The target is a tail tube GTA-gp10-like protein from Sphingomonadaceae. Its binding site is a largely hydrophobic surface formed by helices and the loops beside them.

Target sequence: MANKLKGEVAFNACGSNFTLVMDFNALCEIDTDLGISIDEIGAKLAGSAPTIRSVFRIGLAAKHGAMTDLEAGRLIGDIGPTKAAELLAEALQASFPEVAKPGADPRAAPGKPAPKKPRGTTGRP

Starting binder, 68 residues: MKKEKIKEAKKRFEEESKEITKEYKEKIKRAAGSGGNSDTIRLLIAQLFFKLFTLLFEFLRIVNKILQ

Predicted starting complex, target first:
């Protein structure tokens, strides 16, 4: 089972269970493995199904080890590219909870790393 | 009609993606140039990817709805 405190997101595809992780190491791999700079990633995602597949592959490698683009493509073919994009966003949020909370969150849960000690972030710009 | 709606959705996604990327590149450059710590830069990079994946999800969801 996936553990969201570890940045893990579970899904089922092709009759098996998988775990997706988009931590900082995975983001670095997009640059180093795919050669896609931060400038290019938006355009590549918009125009390139192979880019979505390779990013998904990178996210699977943390728990499943080396995987080919063909294998990742089969998984995306089963769940659909819309679900794959949703899982990528969820996995990123699981690794970096702060990405979805631009200061609207009262942060009631004590079991997380210390939030920023904001002086005016909560409820104030 | 469907082809036109998909083209409009794709154009909107591309424009929004470009604007978000420009915004975050500037933030990252400023943070790095001001002696920004690595945690701040890592969070900015993660925020950029989160926004881009969210936009991709929304675009693909719209395309699926149009094709239904």
């Amino acid at each position: 089972m996936a553990n969201k405190l570890k940045g893990e997101v579970a899904f089922n595809a092709c009759g098996s269970n998988f775990t997706l992780v988009m931590d900082f190491n995975a983001l670095c791999e997009i640059d180093t493995d795919l050669g896609i700079s931060i400038d290019e990633i938006g355009a590549k995602l918009a125009g390139s199904a192979p880019t979505i597949r390779s990013v998904f592959r990178i996210g699977l490698a943390a728990k499943h080890g080396a995987m080919t683009d063909l294998e990742a493509g089969r998984l995306i073919g089963d769940i659909g590219p819309t679900k794959a994009a949703e899982l990528l966003a969820e996995a990123l949020q699981a690794s970096f909870p702060e990405v979805a909370k631009p200061g609207a969150d009262p942060r009631a849960a004590p079991g997380k790393p210390a939030p920023k000690k904001p002086r005016g972030t909560t409820g104030r710009p | 009609m469907k082809k036109e709606k998909i083209k409009e959705a794709k154009k909107r996604f591309e424009e929004e993606s470009k604007e978000i990327t420009k915004e975050y590149k500037e933030k990252i450059k400023r943070a790095a140039g001001s002696g920004g710590n690595s945690d701040t830069i890592r969070l900015l990079i993660a925020q950029l990817f989160f926004k881009l994946f969210t936009l991709l999800f929304e675009f693909l969801r719209i395309v699926n709805k149009i094709l239904q």

The binder's first helix lies along target Asp39, Gly42, Leu45 and Ala46. Its second helix covers the rest of the site, presenting Phe49, Phe50, Phe53 and Phe57. None of these binders has been made or tested, so all structures and outcomes are predictions. Each design applies its edits to the best design so far, initially the starting binder.

## Design 1

What does Phe13Thr + Phe49Gly do?

Prediction: Affinity falls sharply, and no reliable complex emerges. Binder Phe13 had covered target Leu45 and Ala46, and Phe49 target Leu27, Ile30 and Ile41. Removing both rings probably leaves those hydrophobic patches unfilled.

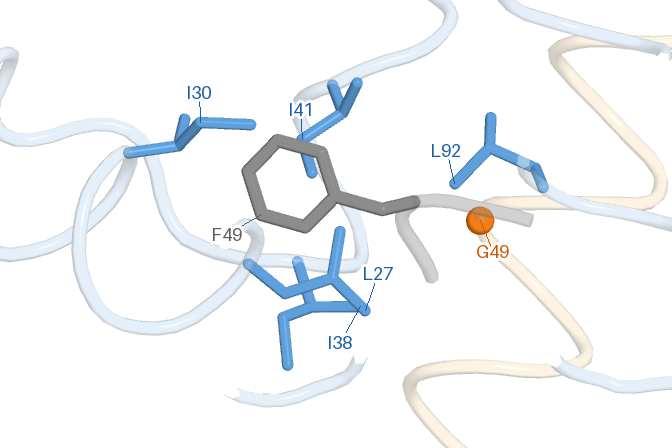
Phe49Gly near target Leu27, Ile30 and Ile41, with the old side chain gray, the new one orange and target residues blue. Each close-up shows one of several predicted models, with close polar atoms joined by dashes; the description keeps to bonds found in a majority of the models.

## Design 2

How does Phe53Tyr + Leu56Phe fare?

Prediction: The modelled interaction gets much weaker, leaving the binder's placement uncertain. Its Phe53 had sat among target Met22, Leu45, Val55, Leu88, Ala89 and Leu92, and its Leu56 against target Ile52 and Ala85. A buried hydroxyl, extra bulk or both may be responsible.

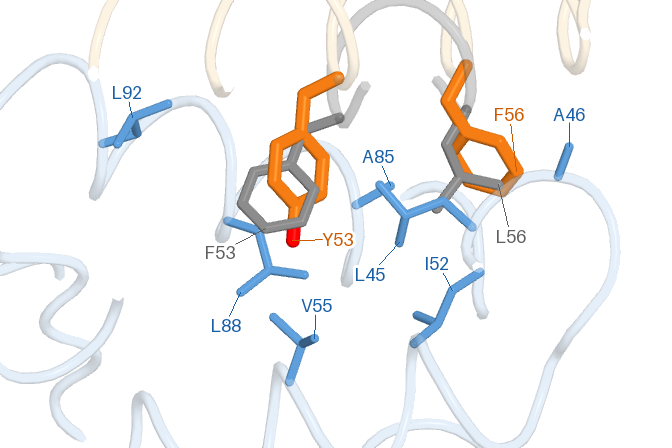
Phe53Tyr + Leu56Phe near target Ile52, Val55 and Leu88.

## Design 3

What follows from Glu14Arg + Thr21Asn + Leu48Ile?

Prediction: Affinity falls. Binder Asn21 gains hydrogen bonds to the target backbone at Asp39 and Gly42, and Ile48 still meets target Ile38. However, Arg14 only grazes target Ala46, where glutamate had rested, and binder Ile45 loses target Phe24. The lost packing may outweigh the new bonds.

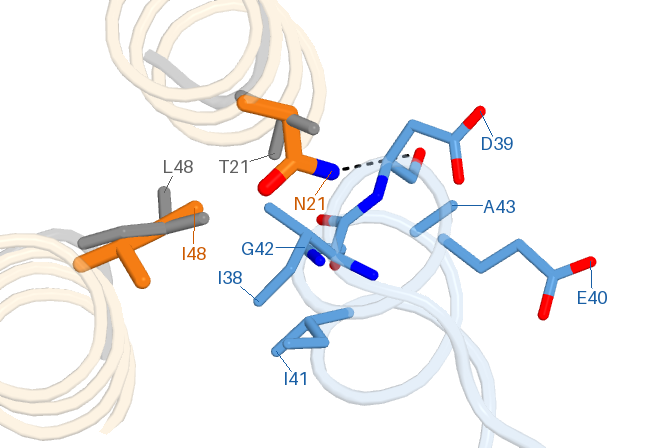
Thr21Asn + Leu48Ile near target Ile38, Asp39 and Gly42.

## Design 4

What about Glu14Ile + Phe50Met + Phe53Ile?

Prediction: The design binds far more weakly, with no dependable bound structure. Binder Phe50 had spanned target Ala89, Leu92, Gln93, Val99 and Ala100. Both rings give way to nonpolar residues, hinting that hydrophobicity alone is not enough.

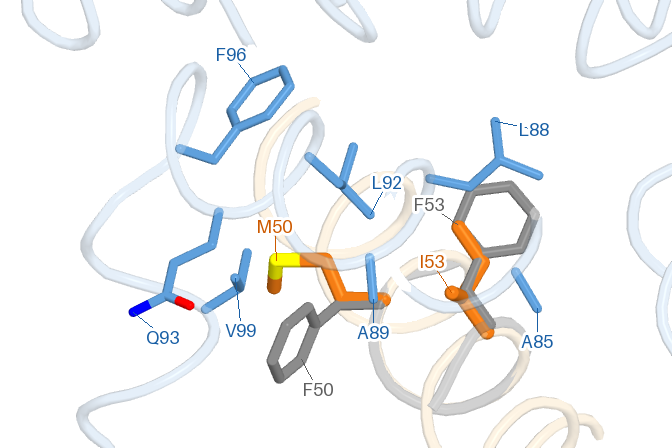
Phe50Met + Phe53Ile, overlaid on the earlier pose, near target Ala89 and Leu92.

## Design 5

How does Arg42Tyr + Phe53His affect binding?

Prediction: The pair is computed to be strongly unfavorable, and its contacts are uncertain. Binder Arg42 had leaned on target Phe24, while the polar histidine plausibly suits the pocket around target Leu88 poorly.

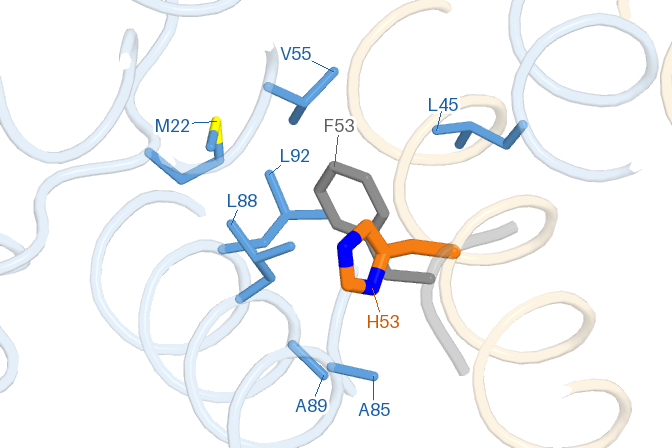
Phe53His near target Met22, Val55 and Leu88.

## Design 6

What happens with Lys10Ile + Gln47Trp?

Prediction: Affinity drops steeply, and the binder cannot be placed reliably. Its Lys10 had only brushed target Ala46, and its Gln47 lay against target Val99. Those modest contacts do not explain so large a loss.

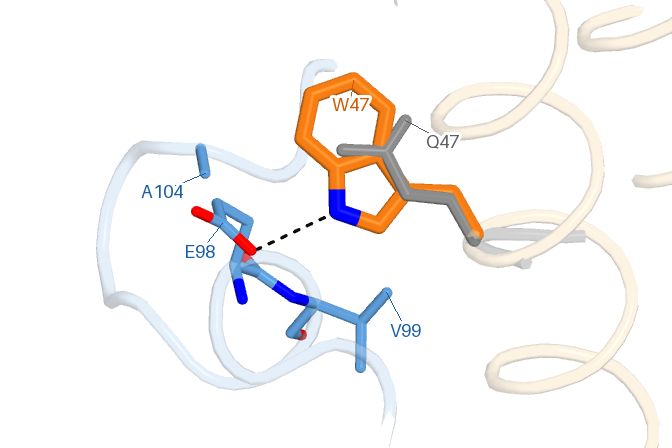
Gln47Trp near target Glu98 and Val99.

## Design 7

Where does Thr21His + Arg61Gly lead?

Prediction: Binding is much weaker, with no clear arrangement. Binder Thr21 had rested on target Asp39, and Arg61 had skimmed target Thr82. Histidine may fit badly, or glycine may destabilize the second helix.

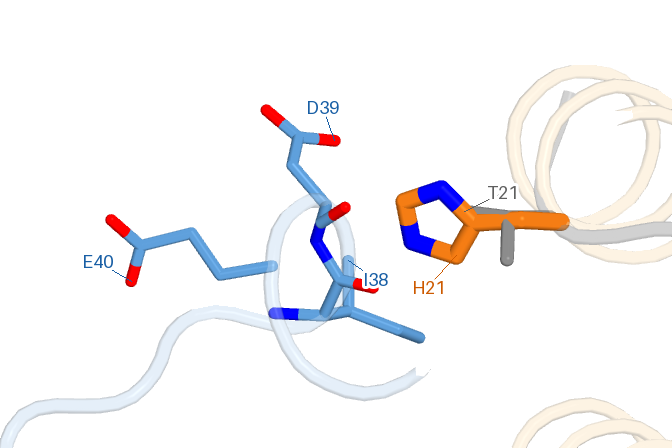
Thr21His, overlaid on the earlier pose, near target Ile38 and Asp39.

## Design 8

What is the effect of Ile28Leu + Arg42Gln?

Prediction: Affinity is essentially unchanged, and the edits are not kept. Like the residues they replace, Leu28 grazes target Ile38 and Gln42 lies against target Phe24, suggesting that position 42 need not be charged.

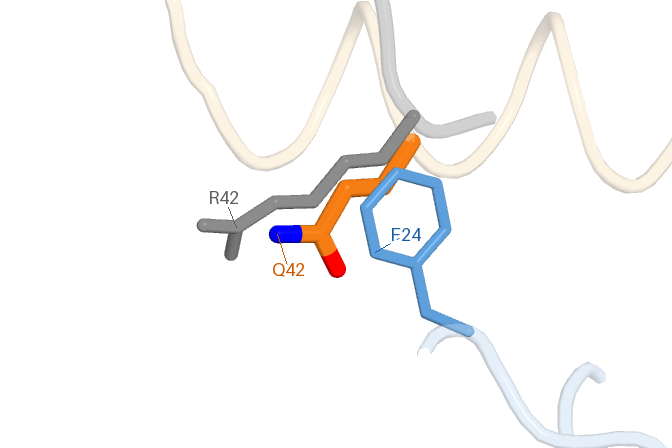
Arg42Gln beside target Phe24.

## Design 9

How does Gln47Ile + Phe53Tyr + Phe57Met compare?

Prediction: The modelled interaction weakens greatly and yields no trustworthy structure. Tyrosine again brings a hydroxyl to a nonpolar pocket, and the ring that covered target Thr82, Ala85 and Glu86 is gone. Any of the edits could contribute.

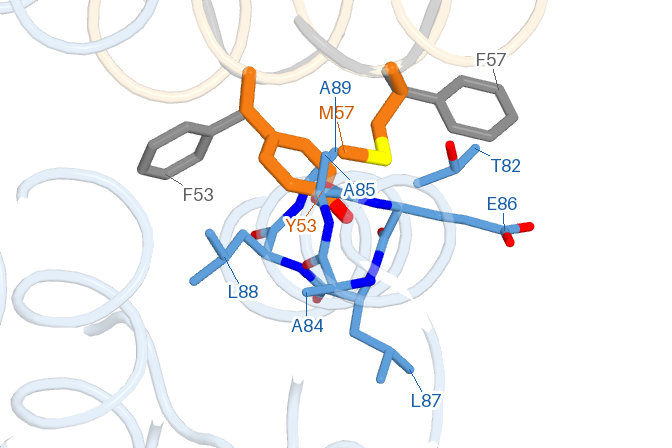
Phe53Tyr + Phe57Met, overlaid on the earlier pose, near target Ala85, Glu86 and Leu88.

## Design 10

What comes of Phe49Ile + Phe57His + Asn64Tyr?

Prediction: The set is computed to be highly unfavorable, with the binding geometry unresolved. It replaces two packing residues and the asparagine that hydrogen-bonded to target Thr82, possibly loosening the second helix at several points.

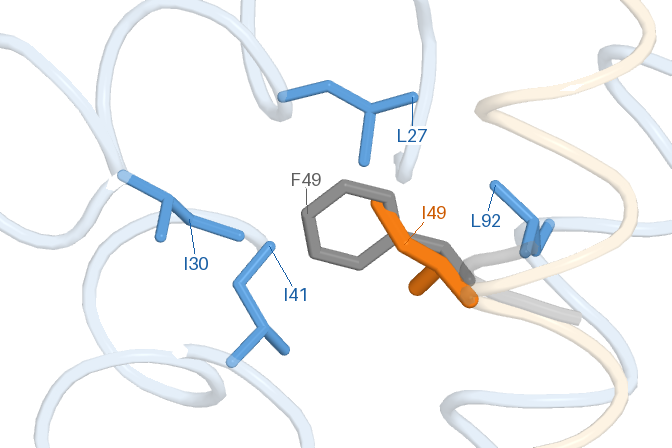
Phe49Ile near target Leu27, Ile30 and Ile41.

## Design 11

And Lys10Glu + Phe13Val + Arg42Leu?

Prediction: Affinity falls a long way, and no convincing complex forms. Valine may not reproduce the fit of binder Phe13 against target Leu45 and Ala46, although two positive charges are also lost.

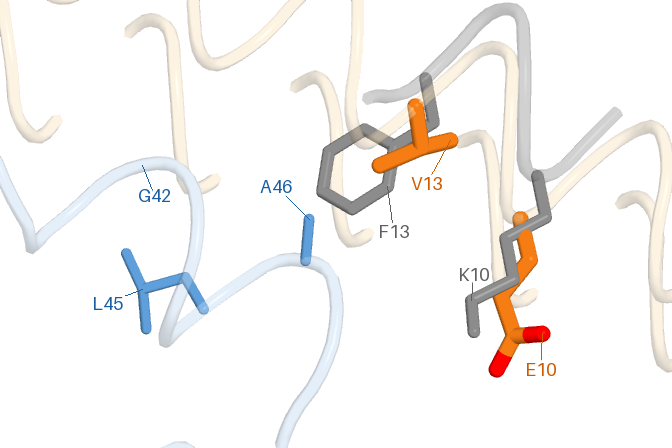
Lys10Glu + Phe13Val near target Gly42, Leu45 and Ala46.

## Design 12

What does Phe13Leu + Ala46Arg + Phe53Met change?

Prediction: The design binds much more weakly, in no well-defined position. The binder's small Ala46 had sat against target Phe96, where arginine may lack room. Losing two aromatic rings could matter just as much.

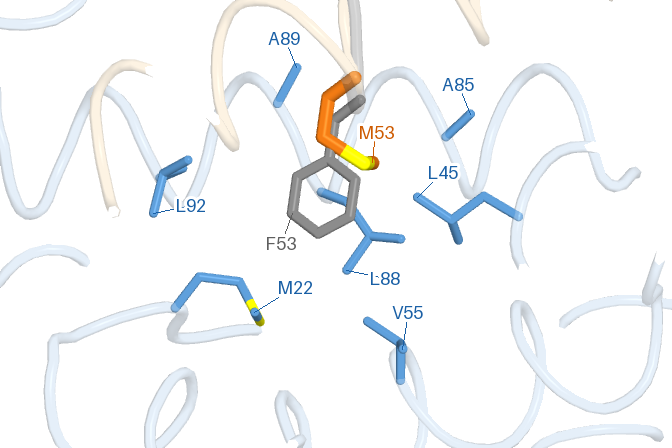
Phe53Met, overlaid on the earlier pose, near target Met22, Val55 and Leu88.

## Design 13

How does Gln47Ser + Phe49Tyr fare?

Prediction: Affinity rises sharply, making this the best design so far. Binder Tyr49 retains target Leu27, Ile30 and Ile41 and also reaches Ile38, while Ser47 largely withdraws from target Val99. The longer aromatic side chain may fill its patch better, but the smaller serine could also help.

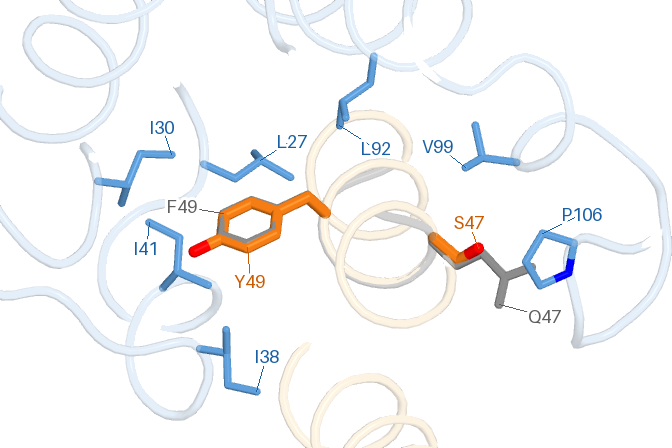
Gln47Ser + Phe49Tyr near target Leu27, Ile38 and Val99.

## Design 14

What happens with Phe13Tyr + Phe50Arg?

Prediction: The modelled interaction gets far weaker. Binder Arg50 keeps target Leu92 and Gln93, hydrogen-bonding to the latter, but gives up Ala89, Val99 and Ala100. Binder Tyr13 trades target Leu45 for packing and a backbone hydrogen bond at Gly42. Although binder Leu56 gains target Ala46, binder Ile45 and Phe53 lose target Phe24 and Met22, respectively. Again, hydrogen bonds seem not to repay lost packing.

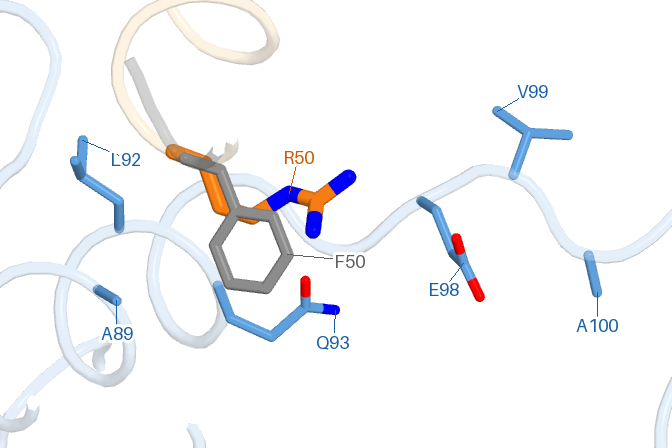
Phe50Arg near target Leu92, Gln93 and Val99.

## Design 15

What about Ser17Thr + Arg42Lys + Phe50Tyr?

Prediction: The design binds more tightly, and all three edits are carried forward. Thr17 still meets target Gly42, Lys42 target Phe24, and Tyr50 the same patch as before. Binder Leu48 and Leu56 lose target Ile38 and Leu45, respectively, so the contacts do not explain the gain.

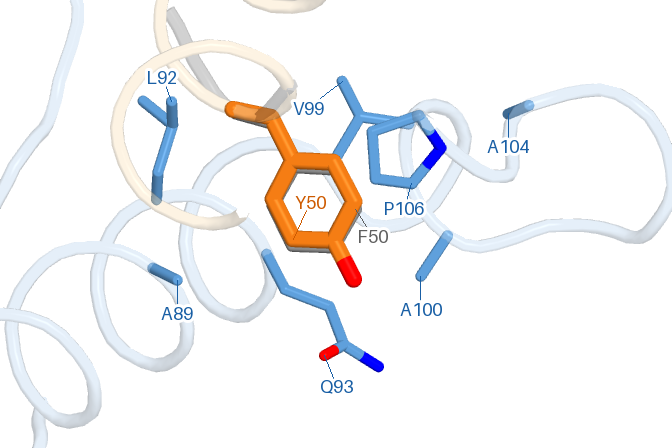
Phe50Tyr near target Ala89, Gln93 and Val99.

## Design 16

How does Lys10Phe + Thr21Val affect binding?

Prediction: Affinity falls. Phe10 settles on target Ala46, which lysine only brushed, and binder Leu48 regains target Ile38. Val21, however, loosens contact with target Asp39, where a small polar side chain may fit better.

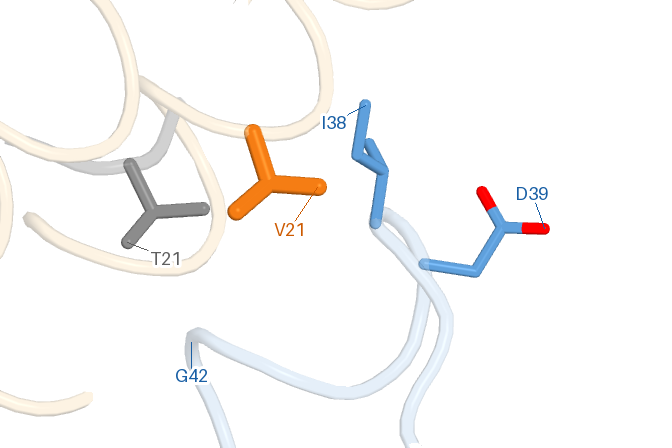
Thr21Val near target Ile38, Asp39 and Gly42.

## Design 17

What does Met1Ser + Asn64Asp do?

Prediction: The modelled interaction gets stronger, and both edits stay. Binder position 1 makes no lasting contact before or after. Asp64 keeps the hydrogen bond to target Thr82, and binder Leu48 recovers target Ile38. A carboxylate may accept that bond more strongly, though neither edit is tried alone.

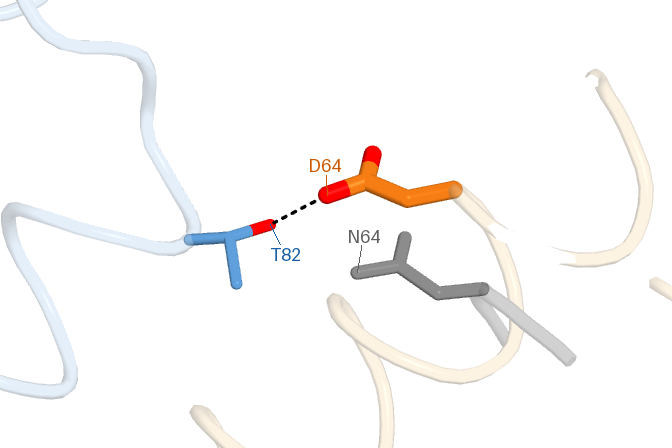
Asn64Asp beside target Thr82.

## What the target wants

The best design overall is design 17, carrying Met1Ser + Ser17Thr + Arg42Lys + Gln47Ser + Phe49Tyr + Phe50Tyr + Asn64Asp. It is predicted to bind far more tightly than the start, with a confidently modelled interface.

Final sequence: SKKEKIKEAKKRFEEETKEITKEYKEKIKRAAGSGGNSDTIKLLIASLYYKLFTLLFEFLRIVDKILQ

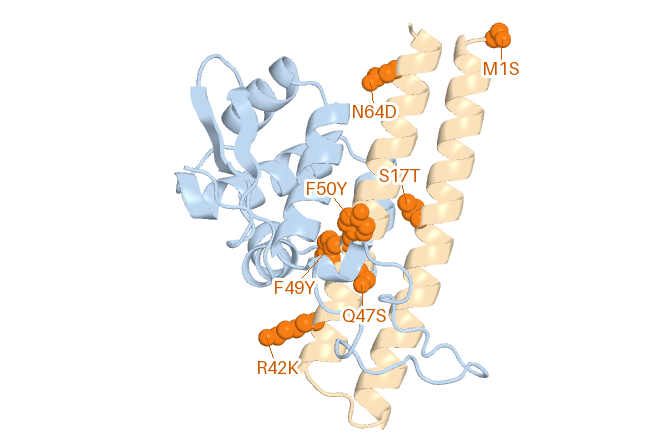
The final complex, with the target pale blue, the binder pale orange and changed side chains as orange spheres.

The predictions favor an aromatic face on the binder's second helix: Tyr49 against target Leu27, Ile30 and Ile41, Tyr50 across target Leu92, Gln93 and Val99, Phe53 in the nonpolar pocket, and Phe57 over target Ala85. Around this core, the favored binder has small residues at 46 and 47, a hydrogen-bond acceptor at 64, Phe13 against target Ala46 and Thr21 beside target Asp39.

Because edits always come in groups, these preferences are inferences. The predictions argue against removing the aromatic rings or trading hydrophobic packing for hydrogen bonds. Every design that replaces binder Phe13, Thr21 or Phe53, even conservatively, is predicted to bind more weakly.